The target is a bacterial NIPSNAP domain-containing protein.

Target sequence: MITVVRTFDVQHGKLQEAIAWATKMAAYQKETGSPSQPSVVRNINGAIDQLYYVVNWESLAIWEEWIKKGRQDPQLQQLLAERDTVFVAETVNLYETVG

Starting nanobody: EVQLVESGGGQVETGGSLRLSCQASGSVSSIDSMAWFRQRPGKEREFVATILVEGDAATYGSSVKGRFTISRDNAKSTVYLQMNSLKPEDTAVYYCYALGPYGRSWGQGTQVTVSS

Predicted structure:
């Protein structure tokens, strides 16, 4: 019911590193029992230095619980810290399914 | 807002030890974790170690595991990096990093030079 989209602006020339990071994040999310599997996609028309990390959640509350759990996991904190070596910006948009 | 100041860098011989410190100030109650990164000459900035503010659980980069130890002061405002068995490839600028729900901060770095 809630789609969380993280949009990453990739440092010029770092697309392969960005994909590798997103793959590690997706594996972490799968291994820690996330109810949803992430989709990692890149923009191929328009802003070609953007990477998207897309996860569907049953509710906002479930997403918020997963986020809070991650704040106490040193592996996730390491992955989040590594973002700054690859990306120049990140935005998070939350979408609700309406039809 | 969090400000970070590193200290303890310097020159040391191969096999020696150094201890880095990072003092956090400002909105320190919003920090979830603190970390050390380093940038070796001609290389990109790379992860060294992370420690949680709650519970002190830590992770390490593979090149430093077993030689480096990250720790915190009981006051939760200071993080340390004990560096043992230093090698020339550990020569780098070491940066402190803090991450929380409302943002992240970097220190200005401290130089560590390991001579043969």
């Amino acid at each position: 019911m809630i789609t969380v989209v993280r949009t990453f602006d990739v440092q010029h020339g770092k697309l392969q590193e960005a994909i590798a990071w997103a793959t590690k994040m997706a594996a972490y999310q799968k291994e820690t029992g996330s109810p949803s599997q992430p989709s990692v996609v890149r923009n191929i028309n328009g802003a070609i230095d953007q990477l998207y990390y897309v996860v569907n959640w049953e509710s906002l509350a479930i997403w918020e619980e997963w986020i809070k759990k991650g704040r106490q996991d040193p592996q996730l904190q390491q992955l989040l810290a590594e973002r700054d070596t690859v990306f120049v910006a990140e935005t998070v948009n939350l979408y609700e399914t309406v039809g | 807002e969090v400000q970070l100041v590193e200290s303890g860098g310097g020159q040391v011989e191969t096999g020696g030890s150094l201890r880095l410190s990072c003092q956090a100030s400002g909105s320190v109650s919003s920090i979830d974790s603190m970390a050390w990164f380093r940038q070796r000459p001609g290389k990109e900035r790379e992860f060294v170690a992370t420690i949680l503010v709650e519970g002190d659980a830590a992770t390490y980069g593979s090149s430093v595991k077993g030689r480096f130890t990250i720790s915190r002061d009981n006051a939760k405002s200071t993080v340390y990096l004990q560096m043992n068995s230093l090698k020339p490839e550990d020569t780098a600028v070491y940066y402190c990093y803090a991450l929380g729900p409302y943002g992240r901060s970097w220190g200005q770095g401290t130089q560590v030079t390991v001579s043969s």

Every structure and effect described here comes from computed predictions, not from measurements.

Q: Numbering sequentially along each chain, what happens on changing the nanobody's aspartate 32 to glutamate, leucine 99 to tyrosine and arginine 104 to lysine?

A: The variant scores below the starting design, which remains the current lead. Glu32 keeps the salt bridge to target Arg71 but no longer packs against it. Tyr99 still meets target Leu80, and Lys104 still pairs with target Asp84, while binder Trp106 shifts its packing from that aspartate to target Thr85. The lost packing on Arg71 may contribute, though the replacements cannot be judged separately.

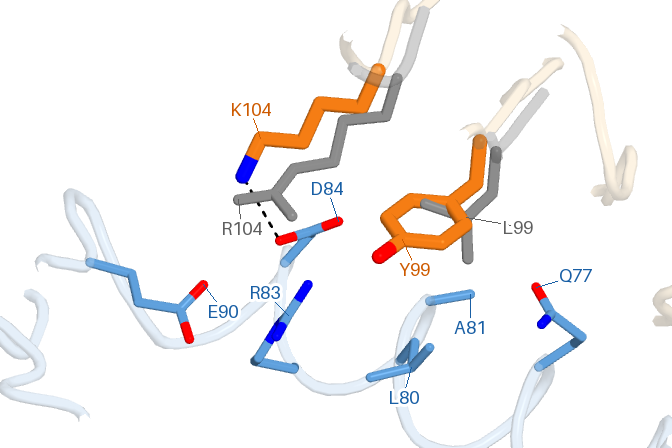
Leucine 99 to tyrosine and arginine 104 to lysine near target Leu80 and Asp84, with old side chains gray, new ones orange and target residues blue. Here and below, any dashes link polar atoms that lie close in one sampled model; some don't hold up in repeat predictions, and the text doesn't count them.

Q: How about serine 33 to asparagine, leucine 52 to glutamine and leucine 99 to valine?

A: These replacements are predicted to weaken binding greatly, and no reliable complex emerges. In the current lead, Ser33 hydrogen-bonds to target Gln77, and Leu52 rests against target Gln72, Pro74 and Gln77. A polar glutamine may be a poor partner for the proline's nonpolar ring.

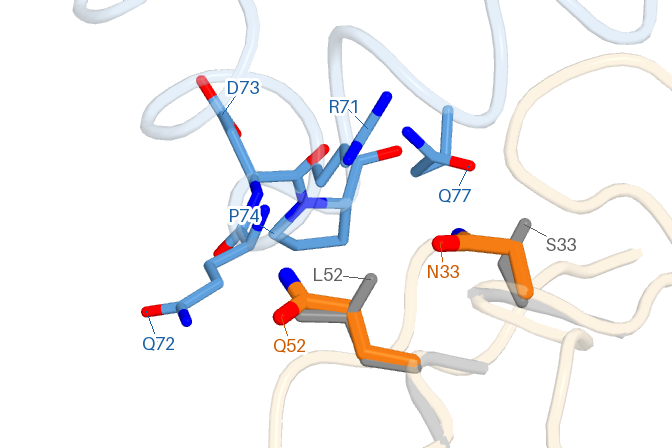
Leucine 52 to glutamine and serine 33 to asparagine, overlaid on the earlier pose near target Pro74 and Gln77.

Q: What follows from aspartate 32 to threonine, leucine 52 to tryptophan and proline 101 to glutamate?

A: The variant scores far below the current lead and cannot be placed with confidence. Threonine lacks the charge that pairs Asp32 with target Arg71, and tryptophan may be too bulky for leucine's place beside target Pro74. Either could mask the effect of replacing Pro101, which only grazes that arginine.

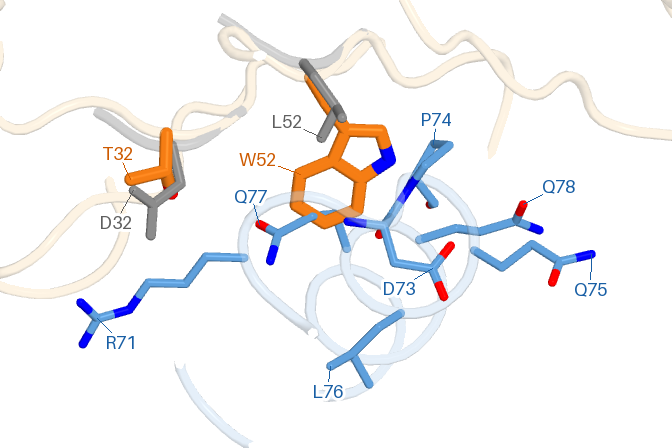
Leucine 52 to tryptophan and aspartate 32 to threonine, overlaid on the earlier pose near target Arg71 and Pro74.

Q: And aspartate 32 to threonine with serine 33 to glutamine and tyrosine 97 to leucine?

A: This variant is predicted to bind much worse, with an uncertain placement. The original residues meet target Arg71, Gln77 and Ala81 respectively, so the replacements probably disturb several points along the target's helices at once.

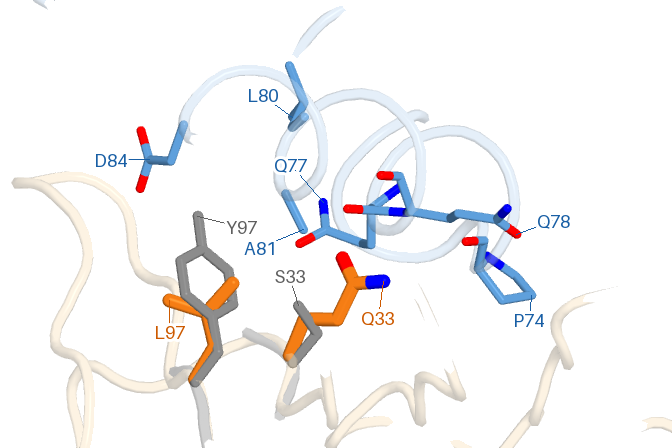
Serine 33 to glutamine and tyrosine 97 to leucine, overlaid on the earlier pose near target Gln77 and Ala81.

Q: What comes of leucine 52 to valine, proline 101 to glutamate and arginine 104 to lysine?

A: The set is predicted to strengthen binding, and the variant becomes the current lead. The smaller Val52 still reaches target Gln72, Pro74 and Gln77, while Glu101 gains a salt bridge to target Arg71. Lys104 keeps the bridge to target Asp84 without arginine's close approach to the positive target Arg83. Better charge matching is a plausible reason, although Glu101 and Lys104 each appear in an earlier, lower-scoring variant.

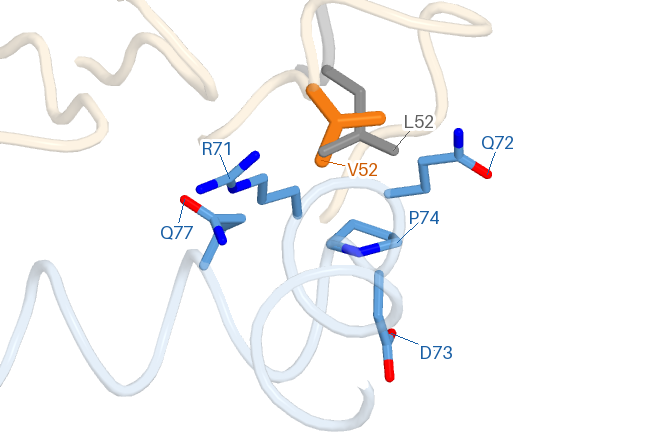
Leucine 52 to valine beside target Gln72, Pro74 and Gln77.

Q: How does the design respond to threonine 50 to aspartate, alanine 57 to leucine and lysine 104 to glutamine?

A: It scores far below the current lead, and its position on the target is unresolved. Neutral glutamine cannot keep lysine's salt bridge to target Asp84. The variant also puts a charge where Thr50 touches target Gln77 and bulk where Ala57 touches target Pro74, either of which may add to the cost.

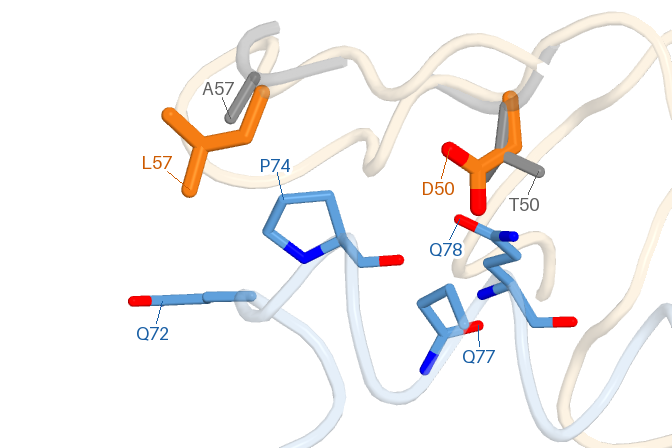
Threonine 50 to aspartate and alanine 57 to leucine, overlaid on the earlier pose near target Pro74 and Gln77.

Q: What about serine 33 to glycine, threonine 50 to tyrosine and leucine 99 to isoleucine?

A: Binding is predicted to weaken sharply, with no dependable arrangement of the chains. Glycine removes the hydroxyl of Ser33, a hydrogen-bond partner of target Gln77, and Tyr50 may crowd the same glutamine. Isoleucine also reshapes the side chain that meets target Leu80.

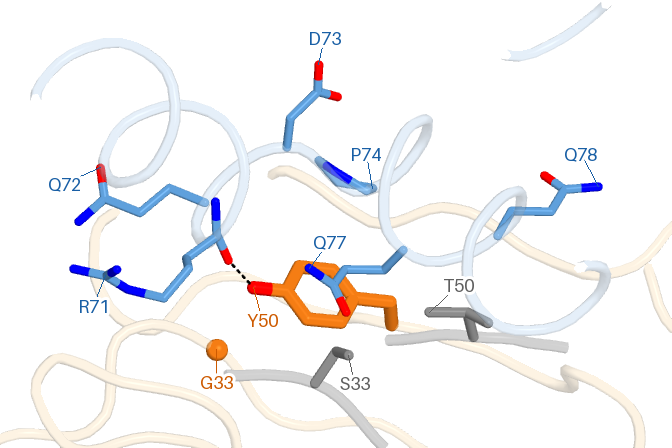
Threonine 50 to tyrosine and serine 33 to glycine near target Gln77 and Gln78.

Q: What is the effect of glutamate 54 to alanine, alanine 57 to glycine and tyrosine 102 to glycine?

A: This variant is predicted to bind better and takes over as the current lead. Ala54 stays against target Gln72 but gives up a hydrogen bond, Gly57 only brushes target Pro74, and position 102 has no steady contact either way. Binder Trp106 regains its packing on target Asp84. These contacts hardly explain the gain; smaller residues may let the loops settle more comfortably.

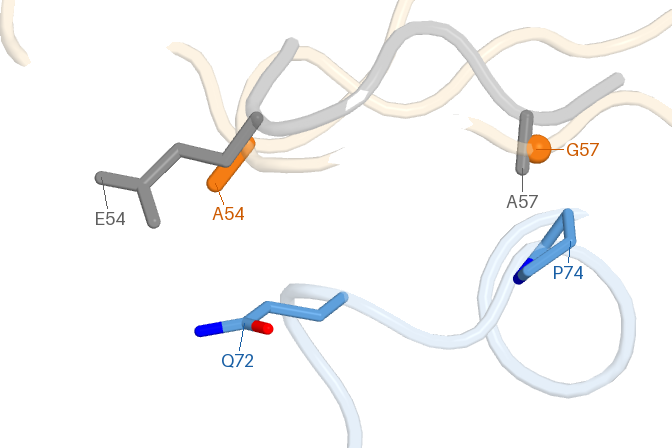
Glutamate 54 to alanine and alanine 57 to glycine beside target Gln72 and Pro74.

Q: How do aspartate 32 to glutamate, glycine 57 to serine and tyrosine 97 to phenylalanine fare?

A: Together they score far below the current lead and yield no trustworthy pose. Phenylalanine drops the hydroxyl from a ring lying against target Ala81 and Asp84, glutamate lengthens a partner of target Arg71, and serine adds a side chain near target Pro74. Even conservative replacements can apparently upset the fit when combined.

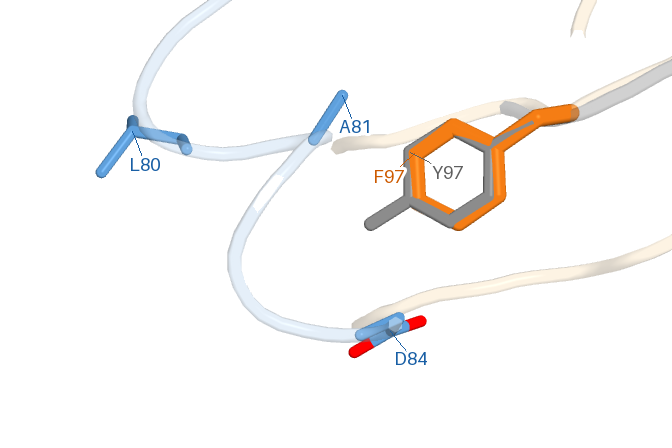
Tyrosine 97 to phenylalanine, overlaid on the earlier pose near target Leu80, Ala81 and Asp84.

Q: What happens with valine 52 to leucine, alanine 54 to glutamate and glycine 57 to alanine?

A: Restoring these starting residues is predicted to weaken binding greatly. Leu52 touches the same target residues as valine and Ala57 packs against target Pro74, but Glu54 scarcely reaches target Gln72, and binder Thr50 loses target Gln77. The larger side chains may change how this loop, CDR2, sits.

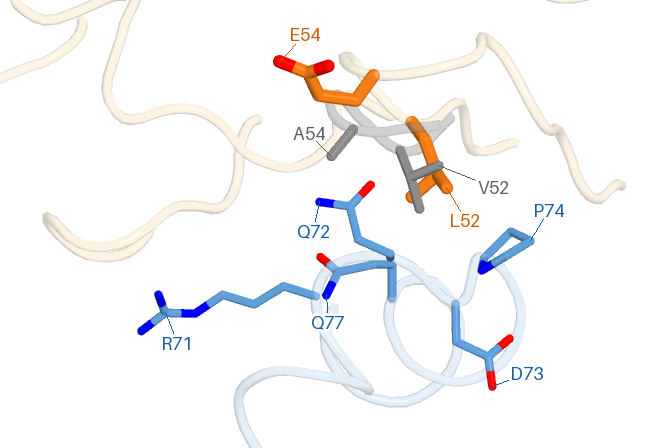
Valine 52 to leucine and alanine 54 to glutamate near target Gln72, Pro74 and Gln77.

Q: Where do serine 33 to threonine, alanine 54 to tyrosine and threonine 59 to histidine leave the design?

A: It is predicted to bind much worse, and the complex is left in doubt. In the current lead, Thr59 lies against target Pro74 and hydrogen-bonds to target Gln78, a geometry that histidine's ring may not reproduce. The other replacements add bulk beside target Gln77 and Gln72, so crowding is also possible.

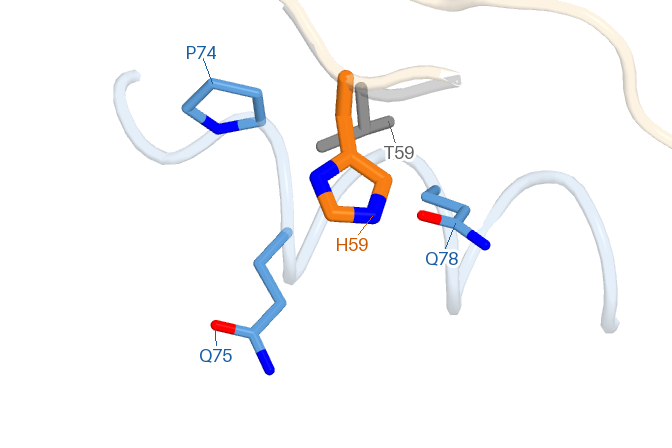
Threonine 59 to histidine near target Pro74, Gln75 and Gln78.

Q: What if valine 52 to leucine and alanine 54 to glutamate come with glycine 57 to proline?

A: The variant scores far below the current lead. Binder Pro57 lies against target Pro74, yet Glu54 makes little contact with target Gln72 and binder Thr50 again parts from target Gln77. This echoes the earlier return to Leu52 and Glu54 and casts suspicion on that pair, though both variants also give up Gly57.

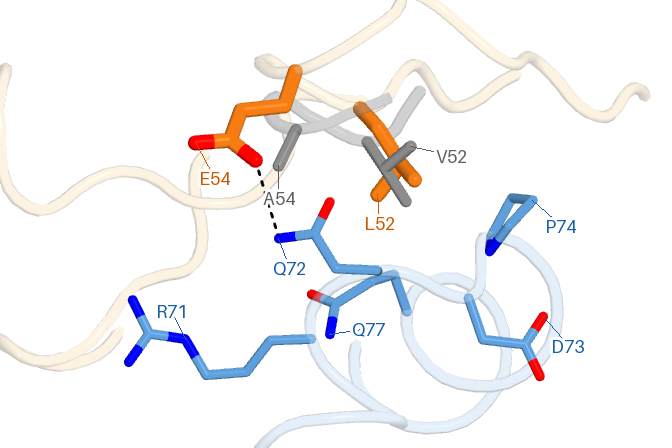
Valine 52 to leucine and alanine 54 to glutamate beside target Arg71, Gln72, Pro74 and Gln77.

Q: What results from aspartate 32 to glutamine, glycine 57 to leucine and threonine 59 to tyrosine?

A: The combination is predicted to weaken binding severely, leaving no convincing placement. Glutamine cannot supply the negative charge that Asp32 offers target Arg71. Leu57 and Tyr59 probably crowd target Pro74, and the hydrogen bond from Thr59 to target Gln78 is unlikely to survive.

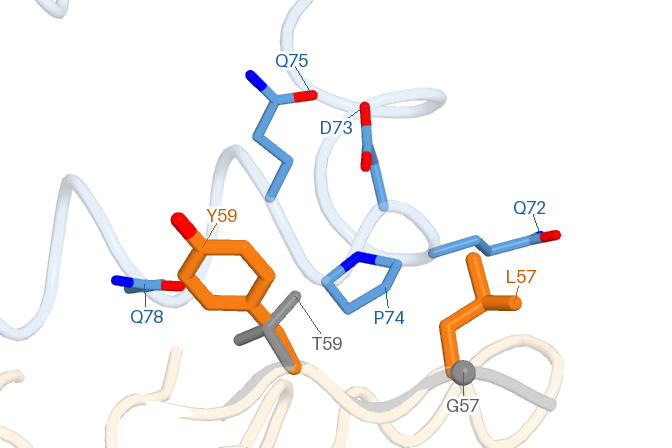
Threonine 59 to tyrosine and glycine 57 to leucine, overlaid on the earlier pose near target Pro74 and Gln78.

Q: How about methionine 34 to valine, valine 53 to isoleucine and glycine 103 to valine?

A: The variant scores above the current lead and replaces it. None of these positions touches the target consistently, before or after. Elsewhere, binder Trp106 moves from target Asp84 to Thr85, Ala54 loses its packing against target Gln72, and Lys104 comes near the like-charged target Arg83. The contacts do not account for the gain, which may come from branched side chains steadying the loops.

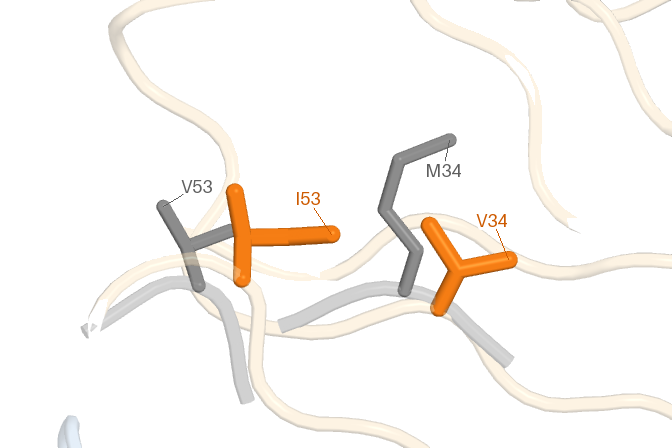
Methionine 34 to valine and valine 53 to isoleucine, with no target residue close enough to be drawn.

Q: What follows from alanine 35 to tryptophan, valine 52 to glutamine and tyrosine 97 to asparagine?

A: This variant is predicted to bind far worse, with no settled orientation. Ala35 only grazes target Ala81, but the gap may be much too small for tryptophan. Asparagine lacks the ring that Tyr97 lays against target Ala81 and Asp84, and probably the reach for its hydrogen bond to that aspartate. Gln52 once more puts a polar group by target Pro74.

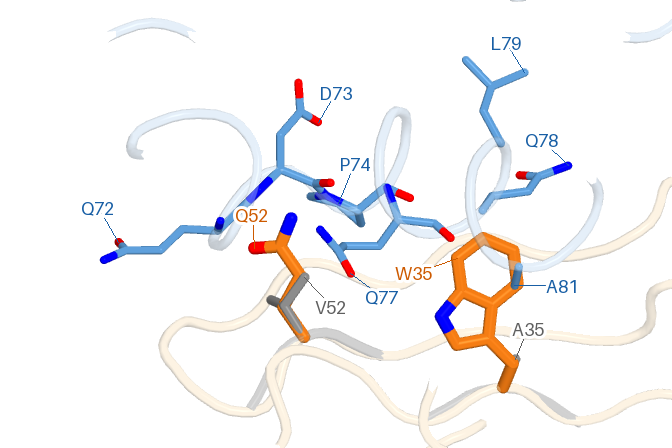
Valine 52 to glutamine and alanine 35 to tryptophan, overlaid on the earlier pose near target Pro74, Gln77 and Ala81.

Q: And tyrosine 97 to tryptophan, leucine 99 to proline and lysine 104 to leucine?

A: The variant scores far below the current lead, and the chains cannot be fitted together reliably. Leu104 has no charge to pair with target Asp84. Proline may distort CDR3 where Leu99 meets target Leu80, while Trp97 may not fit tyrosine's place against target Ala81 and Asp84.

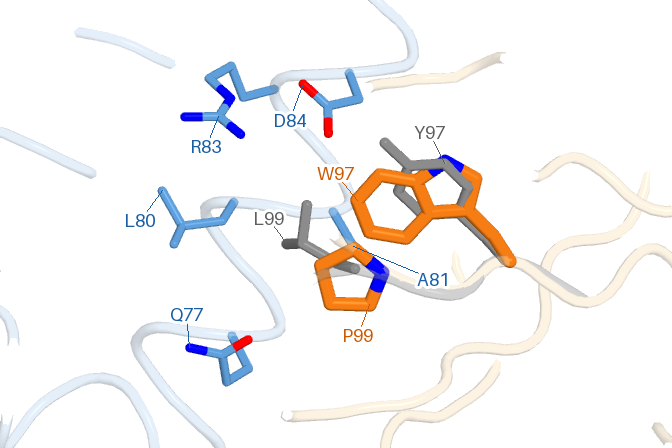
Tyrosine 97 to tryptophan and leucine 99 to proline, overlaid on the earlier pose near target Leu80, Ala81 and Asp84.

Q: What is the effect of serine 33 to glycine, aspartate 56 to leucine and threonine 59 to valine?

A: They are predicted to weaken binding greatly. Gly33 loses the hydrogen bond to target Gln77, and binder Val52 also slips away from that glutamine. Val59 rests against target Pro74 and Gln75 but forms no hydrogen bond to Gln78, while position 56 stays marginal. Valine is nearly threonine's shape, which suggests that the hydroxyl matters, although this variant does not isolate it.

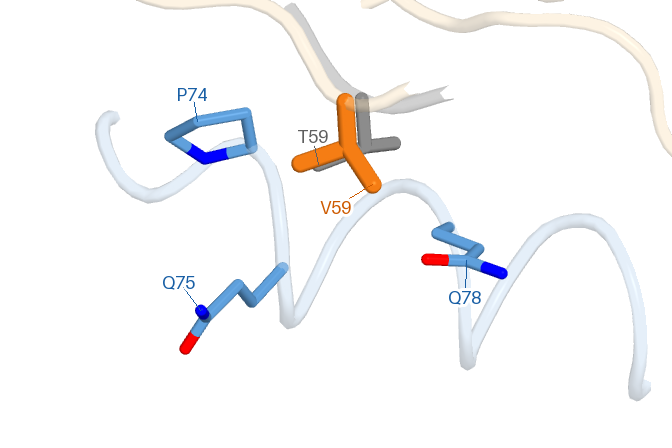
Threonine 59 to valine beside target Pro74, Gln75 and Gln78.

Q: How do serine 33 to asparagine, valine 52 to tyrosine and tyrosine 97 to valine fare?

A: The variant is predicted to bind much worse, and its placement is unclear. Asn33 and Tyr52 may overfill the space around target Gln77 and Pro74. Val97 probably has the opposite problem, being too short to span target Ala81 and Asp84 as tyrosine does.

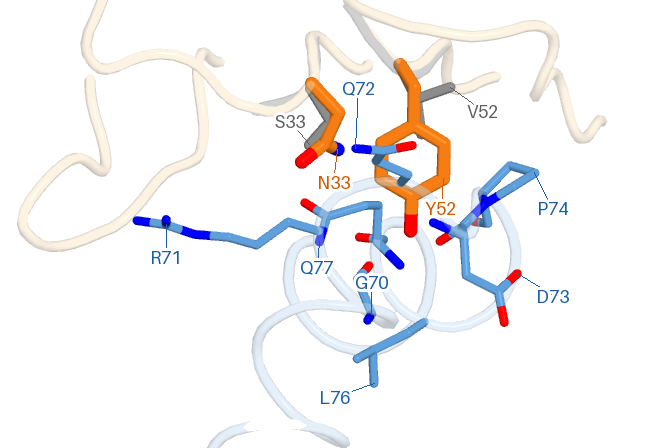
Valine 52 to tyrosine and serine 33 to asparagine, overlaid on the earlier pose near target Gln72, Pro74 and Gln77.

Q: What comes of glycine 55 to leucine, threonine 59 to alanine and leucine 99 to serine?

A: The result scores far below the current lead. Leu55 gains a contact with target Gln72, but Ala59 drops the hydrogen bond to target Gln78, and Ser99 leaves target Leu80. Target Arg71 also loses its packing against binder Asp32 and its salt bridge with Glu101. The new contacts, including a shift of Thr50 from target Gln77 to Gln78, apparently cannot offset these losses.

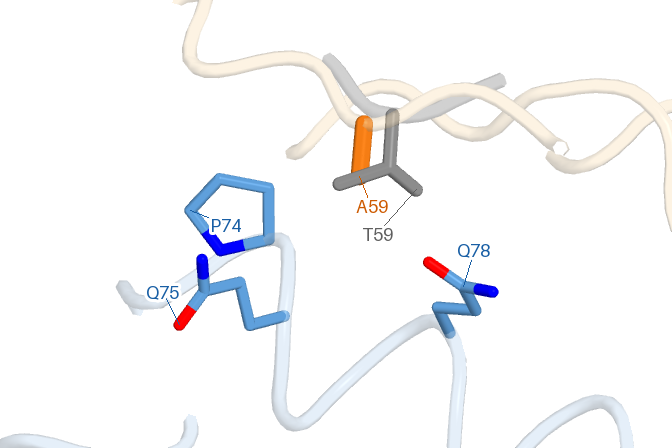
Threonine 59 to alanine near target Pro74, Gln75 and Gln78.

The best design overall carries methionine 34 to valine, leucine 52 to valine, valine 53 to isoleucine, glutamate 54 to alanine, alanine 57 to glycine, proline 101 to glutamate, tyrosine 102 to glycine, glycine 103 to valine and arginine 104 to lysine. It scores far above the start, and its interface is predicted with moderate confidence.

Final nanobody: EVQLVESGGGQVETGGSLRLSCQASGSVSSIDSVAWFRQRPGKEREFVATIVIAGDGATYGSSVKGRFTISRDNAKSTVYLQMNSLKPEDTAVYYCYALGEGVKSWGQGTQVTVSS

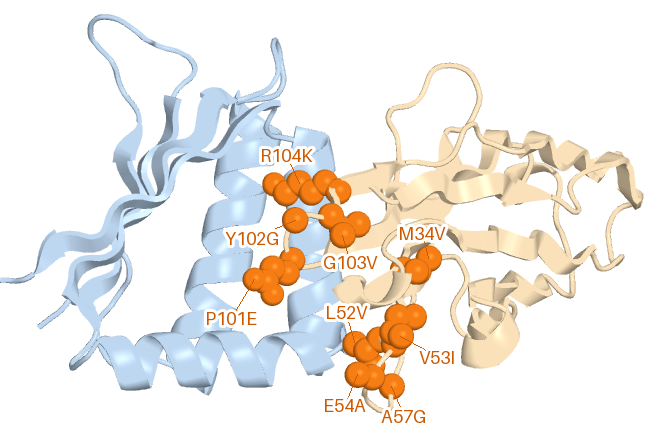
The whole final complex, with the target pale blue, the binder pale orange and side chains that differ from the start as orange spheres.

Because the replacements come in groups, each position's preference is an inference. The predictions favor complementary charges at both ends of the target's helical site: binder Asp32 and Glu101 for target Arg71, and Lys104 for target Asp84. Between them, they favor the small hydroxyl side chains of Ser33, Thr50 and Thr59 by target Gln77 and Gln78, a compact nonpolar Val52 on target Pro74, Leu99 on target Leu80, and Tyr97 across target Ala81 and Asp84. The binder's framework adds aromatic packing from Phe37, Phe47 and Trp106 and a salt bridge from Glu44 to target Lys14, though none of these is varied.

The predictions also favor small residues at binder positions 54 and 57. They disfavor added bulk around target Pro74 and Gln77, neutral residues in place of the salt-bridge partners, and the loss of the hydroxyls that serve the target's glutamines.